# A minibinder against the putative ADP-ribose pyrophosphatase YjhB

Target, YjhB from Legionellales: MSQEDTYWLKLISEIQALAQNGLAYSSSEFDTQRYLRFREIAAEFASRFSTHSYEEINQLFSLEESYATPKLDVRSFVLQNNKLLLVKERSDGLWTLPGGFADVNESPSEAVVRETKEESGFDVSPLRLLALWDKLKHAHPPQWPHVYKCFFHCEIISGEKMENLEIAEIDFFRLDELPPLSTHRVTKKQLLRLYDMVFKENRTLFD

Starting design, 70 residues: SQSGREYTQELKEFWASLMRKLKEKLRKEQGEGGEEVAKQIDAQIENLLKSDDPHIFRKVYYHVNMYLFD

Folding the sequences together gives this model.
């Protein structure tokens, strides 16, 4: 993705968010029609950067209601015998940290325990928040909607590798022998930085 | 989310249609590994269409939207 594409995607995301917020709180039919039109314009622009049609993107945008706010993603950073726990996503055949979106009524640390169990079979104890990063400030391909990522240092307390519908493989890797990464989810630079932080106490990285 | 919106077969079919486009995109882009990835996405589409798991959309939403922009 070029710098120009990133520039346009940020504008598209902002227009979409403004339209979504306007629709959520508008009490005027005239303003509602203005915000619907802005959402359509955002989808029209987005279709120029996507294999999806305007109609598909407009329908996708219409599923987002209420106040537009970044989604919260949580990731577990687990070392065992100096190797990092990674999972291979069936959806793209690439490796990442166990994790995903937090659900309502769970804390970020509860979410990371649940996601690690679901995706790897391991029960973990979260020890420390290593980083809270804005996905837009890191070398990820652009994504809508905007995401904040929480990275927890976790340790295995029980369980075993468990096959599931979403994860093709589960394994441990040396940091100098990492497999192909899902860069939409985590970058090599991030993993190396997180590794260093496991050994430094009382500090959490943020943007 | 699931709790604030009626869960319908039409919504599942809409998400499935987006997953089918993603499948073809990744099949083409992944070369020799593309057929295996496509097979895995087909299995995920089947699970979406048959599942009664109220959280099924959390994962589908995440995966589809990661690849929305080329």
């Amino acid at each position: 993705m070029s710098q120009e594409d990133t520039y346009w995607l940020k504008l598209i995301s902002e227009i979409q968010a403004l339209a979504q917020n306007g629709l959520a709180y508008s009490s005027s039919e005239f303003d509602t029609q203005r915000y619907l039109r802005f959402r359509e314009i955002a989808a029209e622009f987005a279709s120029r950067f996507s294999t999806h049609s305007y109609e598909e993107i407009n329908q996708l945008f219409s599923l987002e209601e209420s106040y537009a706010t970044p989604k919260l993603d949580v990731r577990s950073f687990v070392l065992q015998n100096n190797k990092l726990l990674l999972v291979k996503e069936r959806s793209d055949g690439l490796w990442t940290l166990p994790g995903g979106f937090a659900d309502v009524n769970e804390s970020p640390s509860e979410a990371v325990v649940r996601e690690t169990k679901e995706e790897s079979g391991f029960d973990v104890s979260p020890l420390r928040l290593l980083a809270l990063w804005d996905k837009l400030k890191h070398a990820h391909p652009p994504q809508w909607p905007h995401v904040y990522k929480c990275f927890f240092h976790c340790e295995i307390i029980s369980g075993e590798k468990m096959e599931n519908l979403e994860i093709a493989e589960i394994d441990f890797f040396r940091l100098d022998e990492l497999p192909p990464l899902s860069t939409h989810r985590v970058t090599k630079k991030q993993l190396l930085r997180l590794y260093d932080m496991v050994f430094k106490e009382n500090r959490t990285l943020f943007d | 989310s699931q709790s604030g919106r009626e869960y319908t077969q039409e919504l599942k079919e809409f998400w499935a249609s987006l997953m089918r486009k993603l499948k073809e995109k990744l099949r083409k882009e992944q070369g020799e590994g593309g057929e295996e990835v496509a097979k895995q996405i087909d299995a995920q589409i089947e699970n979406l269409l048959k599942s009664d798991d109220p959280h099924i959309f959390r994962k589908v939403y995440y995966h589809v939207n990661m690849y929305l922009f080329d």

The binder's first helix lay against a target patch around Leu60 and Leu63, and its tail reached the target's Leu9, Phe49 and Trp144. All three binder helices touched the target loop carrying Ser91 and Asp92, and the third also faced several acidic target residues. All structures and outcomes here were computed, not measured experimentally.

## The tail and its supporting helices

The first step changed binder phenylalanine 14 to lysine and phenylalanine 69 to leucine. Phe14 had rested on the target's Glu56, Gln59, Leu60 and Leu63, and Phe69 on its Leu9, Ala46, Phe49 and Trp144. Predicted engagement faded sharply relative to the start. No reliable pose emerged, and losing either ring may have been responsible.

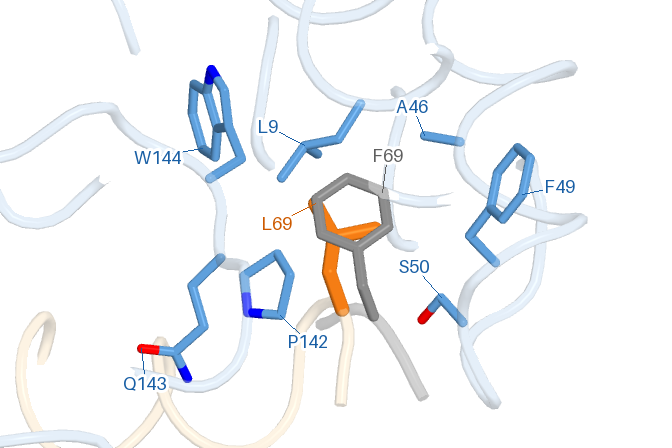
Phenylalanine 69 to leucine near target Leu9, Phe49 and Trp144, with the old side chain gray, the new orange and target residues blue. The close-ups each come from a single predicted structure, whose polar contacts are dashed; only those that persist from model to model count as bonds in the text.

Next came binder leucine 18 to proline with phenylalanine 69 to tyrosine. Leu18 had touched the target's His52, Glu56 and Leu60, while Phe69 occupied the same hydrophobic patch. The pair greatly reduced predicted binding and left the pose uncertain. Proline probably disrupted the helix, though tyrosine's hydroxyl may also have suited its surroundings poorly.

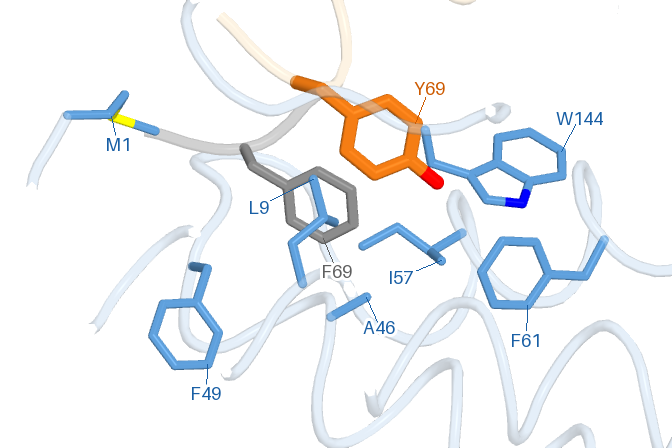
Phenylalanine 69 to tyrosine, with target Leu9, Ala46, Phe49 and Trp144.

Binder leucine 68 to histidine was tried alone. Leu68 had packed against the target's His52 and Leu60, its backbone hydrogen-bonded to target Ser50. Of the two designs, the start was by far the better predicted binder. The variant could not be placed confidently, suggesting that a polar ring was a poor substitute for leucine's hydrophobic packing.

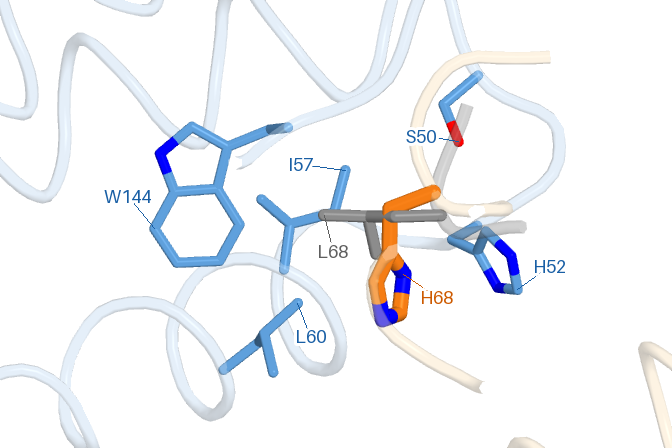
Leucine 68 to histidine, with target Ser50, His52 and Leu60.

The following step combined binder leucine 26 to phenylalanine with aspartate 70 to leucine. Leu26 had touched target Asp92, and Asp70 had shared a backbone hydrogen bond with target Phe49. The modelled interface was far worse than that of the start. Without a dependable pose, crowding near Asp92 and loss of the tail's acidic side chain both remained possible causes.

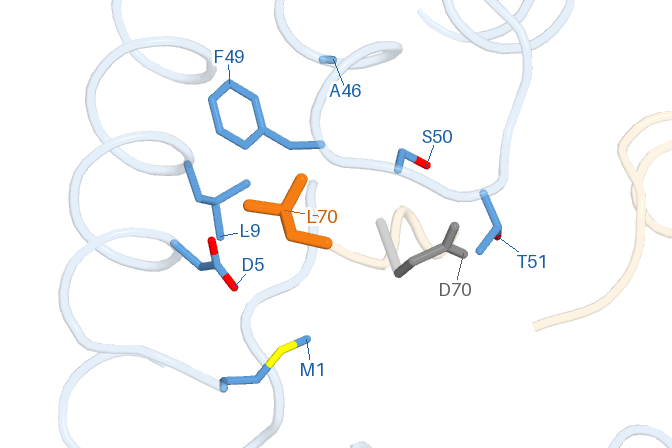
Aspartate 70 to leucine, with target Phe49, Ser50 and Thr51.

Binder histidine 63 to phenylalanine was then paired with phenylalanine 69 to leucine. His63 had touched target Ser91 and hydrogen-bonded to target Arg185, while Phe69 lay against target Phe49 and its neighbours. Expected engagement fell steeply, and no pose was convincing. Phenylalanine could not supply histidine's hydrogen bond, but the smaller residue in the tail may have mattered too.

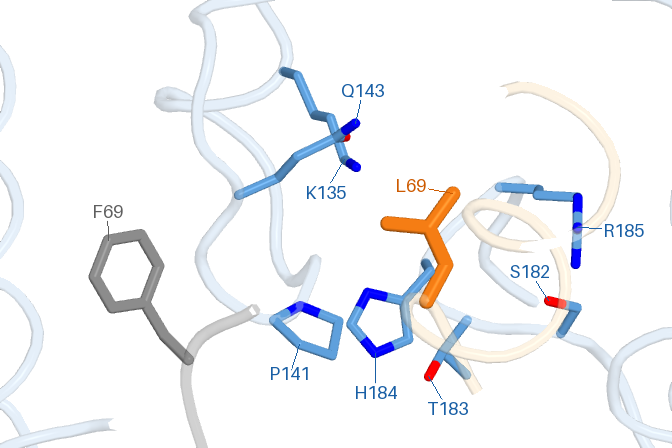
Phenylalanine 69 to leucine, overlaid on the earlier design's pose, with target Gln143, His184 and Arg185.

## The Asp92 loop and the acidic surface

Still on the starting design, a step changed glutamine 30 to arginine and histidine 55 to arginine. Gln30 had hydrogen-bonded to the backbone of target Asp92, and His55 had grazed target Asp103. The substitutions improved predicted binding, and both were carried forward. Arg30 kept the hydrogen bond and reached target Leu94, whereas Arg55 made no lasting contact. Elsewhere, binder Asp70 gained packing against target Phe49, and binder Asn47 left target Leu165. A longer, positive side chain plausibly suited the acidic loop, although neither substitution was tested alone.

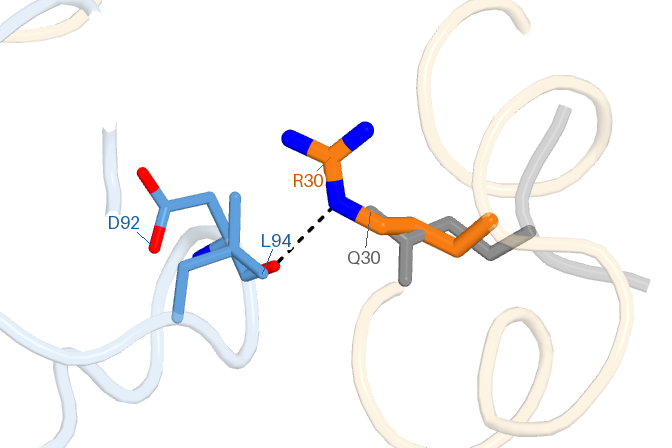
Glutamine 30 to arginine, with target Asp92 and Leu94.

Binder arginine 30 to leucine came with tyrosine 67 to phenylalanine. Both old residues had hydrogen-bonded to target Asp92, and Tyr67 had also packed against it and target His184. The best design so far was the better predicted binder of the two. Leu30 only brushed Asp92, and Phe67 kept its packing without the hydrogen bond. Losing these polar links to the loop probably explained the decline.

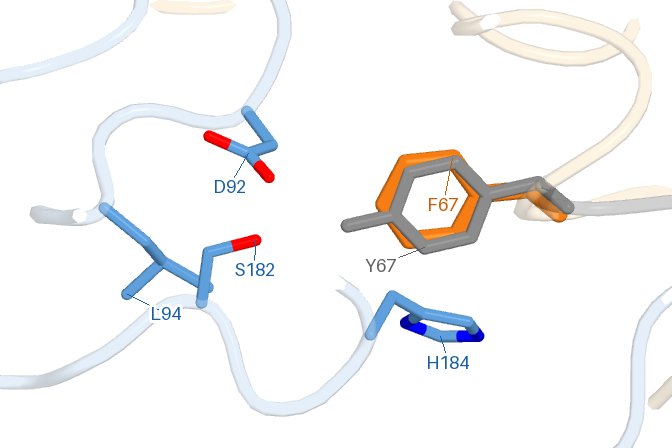
Tyrosine 67 to phenylalanine, with target Asp92 and His184.

The next substitutions were binder arginine 58 to methionine and tyrosine 62 to aspartate. Arg58 had formed salt bridges with the target's Asp103, Glu115 and Glu118, Tyr62 had hydrogen-bonded to its Asp73 and Arg75, and both had touched its Phe101. The computed interface was much poorer than that of the best design so far. No trustworthy pose resulted, but removing a positive charge and adding a negative one likely suited this acidic surface badly.

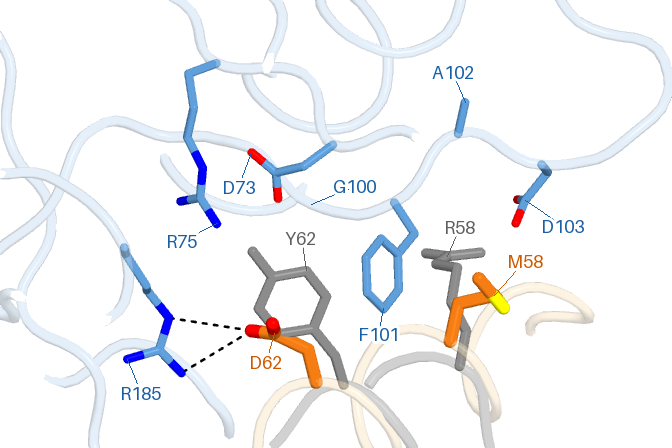
Arginine 58 to methionine and tyrosine 62 to aspartate, with target Asp73, Arg75, Phe101 and Asp103.

Binder valine 60 to arginine altered a position with no stable target contact. Predicted engagement remained about steady, and the substitution was set aside. Arg60 formed a salt bridge with target Glu166 while binder Lys59 lost its own, so one bridge may simply have replaced another.

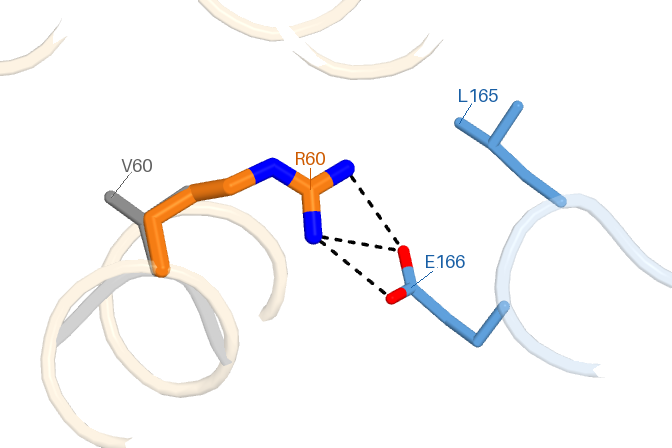
Valine 60 to arginine, with target Leu165 and Glu166.

Another step changed binder tyrosine 62 to phenylalanine and tyrosine 67 to methionine. Tyr62 had hydrogen-bonded to the target's Asp73 and Arg75, and Tyr67 to its Asp92. The effect was to reduce predicted binding. Phe62 kept contact with target Phe101 and reached the target's Gln143, His184 and Arg185, while Met67 made only glancing contacts. New interactions elsewhere apparently did not offset the lost hydrogen bonds and packing.

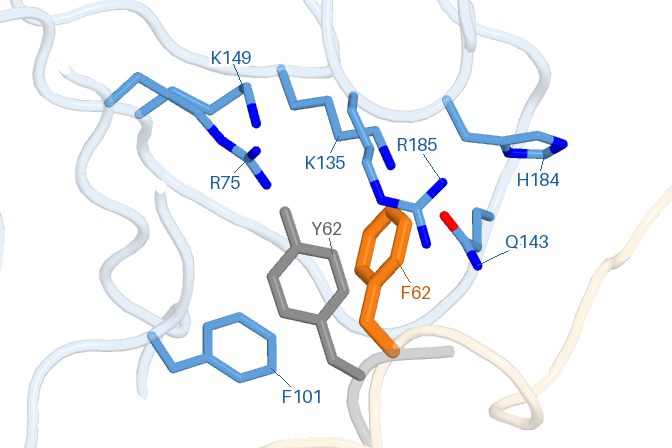
Tyrosine 62 to phenylalanine, with target Arg75, Phe101, His184 and Arg185.

## Around the target's Leu60 and Leu63

Binder phenylalanine 14 to valine was combined with asparagine 65 to glutamate. Phe14 had lain along the target helix bearing Leu60, and Asn65 against the target's Trp144 and Pro145. The best design so far was predicted to bind far better than this variant, whose placement was uncertain. Valine may have covered too little surface, or glutamate may have put a charge against nonpolar rings.

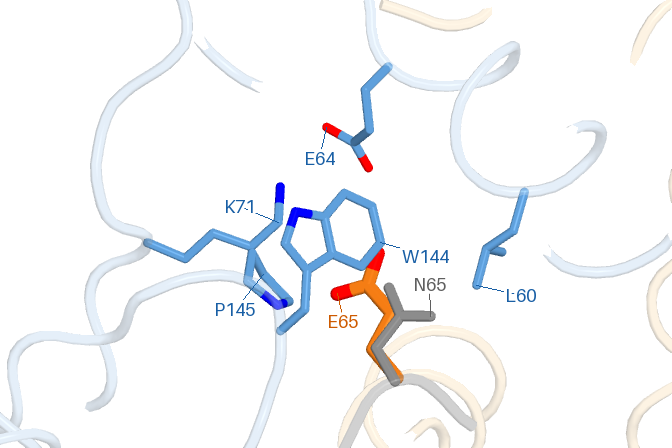
Asparagine 65 to glutamate, with target Glu64, Trp144 and Pro145.

Binder leucine 11 to glutamate replaced a residue that had packed against target Leu63. The modelled interface was better than that of the best design so far, and the substitution was kept. Glu11 had no persistent target contact, so the contacts did not explain the gain.

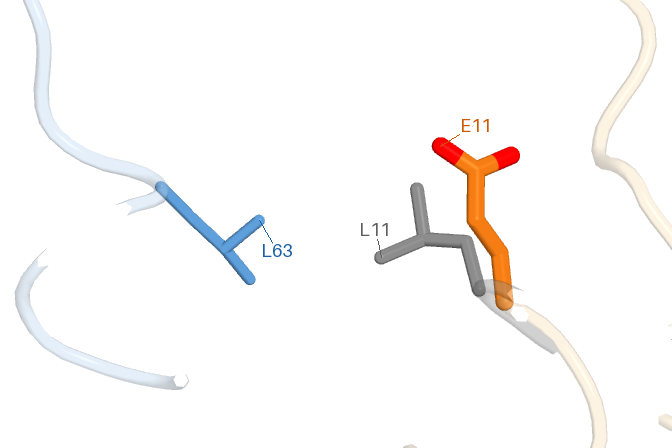
Leucine 11 to glutamate, with target Leu63.

Binder leucine 18 to alanine was then tried with leucine 68 to tyrosine. Leu18 had touched the target's His52 and Glu56, and Leu68 its His52, Leu60 and Trp144. Predicted engagement weakened greatly. Ala18 scarcely reached its neighbours, Tyr68 exchanged target Trp144 for Ile57, and binder Asp70 lost its backbone hydrogen bond to target Phe49. Alanine may have left a gap, and the bulkier tyrosine may have displaced the tail.

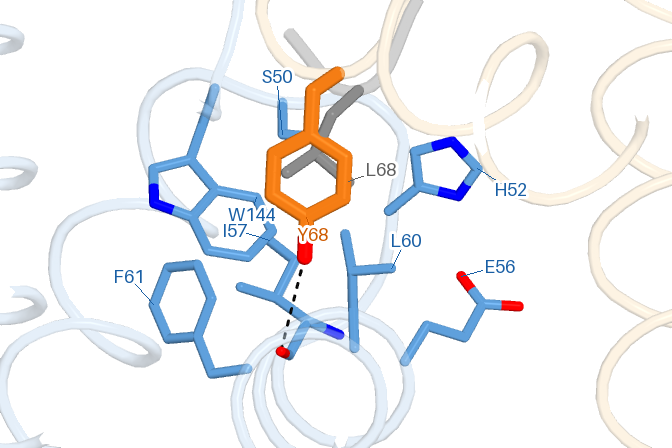
Leucine 68 to tyrosine, with target His52, Ile57, Leu60 and Trp144.

The next step changed binder tryptophan 15 to isoleucine and valine 60 to arginine. Trp15 had rested on the target's Leu60 and Leu63, while Val60 had no steady partner. The pair greatly improved predicted binding, and both were carried forward. Ile15 only skimmed the two leucines, and Arg60 bridged to target Glu166. Binder Arg5 gained a salt bridge with target Glu65, and binder Glu11 and Leu18 settled against target Leu63 and Leu60, respectively. Losses included the bridge from binder Arg58 to target Asp103. Removing the bulky tryptophan may have let the first helix reseat. Arg60 alone had changed little in an earlier design, which pointed to Ile15 or the combination.

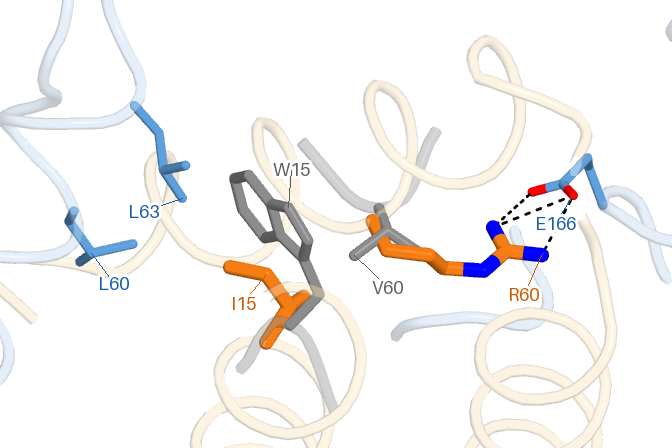
Tryptophan 15 to isoleucine and valine 60 to arginine, with target Leu60, Leu63 and Glu166.

Binder tyrosine 61 to glutamine was paired with leucine 68 to tyrosine. Tyr61 had packed against the target's Leu60, Leu63 and Glu64 and hydrogen-bonded to the Leu60 backbone, while Leu68 had touched the target's His52, Ile57 and Trp144. Of the two, the best design so far was much the stronger predicted binder. The variant had no reliable pose, perhaps because of lost aromatic packing, a crowded tail, or both.

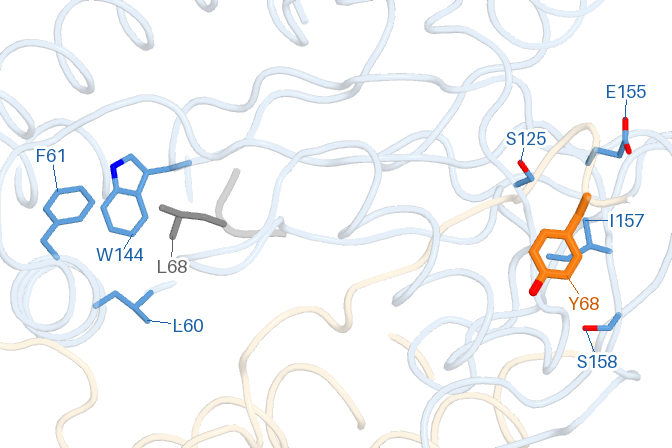
Leucine 68 to tyrosine, overlaid on the earlier design's pose, with target Leu60, Phe61 and Trp144.

## The whole interface

The best design overall: SQSGREYTQEEKEFIASLMRKLKEKLRKERGEGGEEVAKQIDAQIENLLKSDDPRIFRKRYYHVNMYLFD

It carried Glu11, Ile15, Arg30, Arg55 and Arg60, had a confidently modelled interface, and was predicted to bind far better than the start.

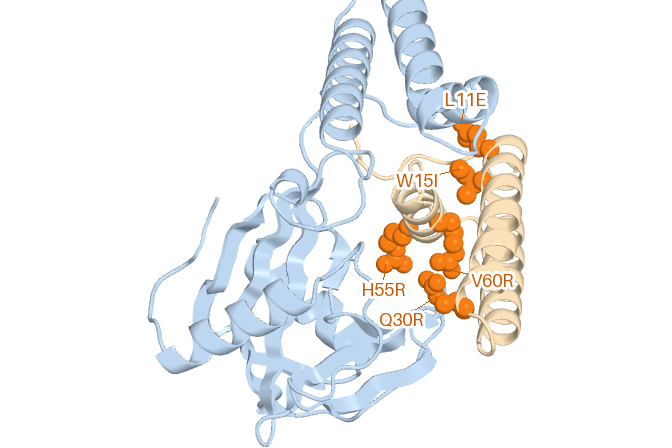
The final complex, with the target pale blue, the binder pale orange and side chains that differ from the start as orange spheres.

The predictions favored hydrophobic packing from binder Phe14, Leu18 and Tyr61 around target Leu60, with isoleucine rather than tryptophan at binder position 15, at least alongside Arg60. In the tail, they favored Leu68 against the target's His52 and Trp144, and Phe69 against its Leu9, Ala46 and Phe49. The evidence was most direct for Leu68, since Phe69 was only changed in pairs.

On the polar side, they favored hydrogen bonds from binder Arg30 and Tyr67 to target Asp92, and a positive side chain near target Glu166. Tyrosine suited binder position 62, where it ended up hydrogen-bonded to the target's Glu64 and Lys71 and packed against its Phe101.

The predictions argued against histidine at binder position 68. With the caution due to paired substitutions, they also argued against tyrosine there, replacing Phe69, shrinking Phe14 or Leu18, putting proline in the first helix, adding acidic residues at binder positions 62 or 65, and giving up the hydrogen bonds to target Asp92.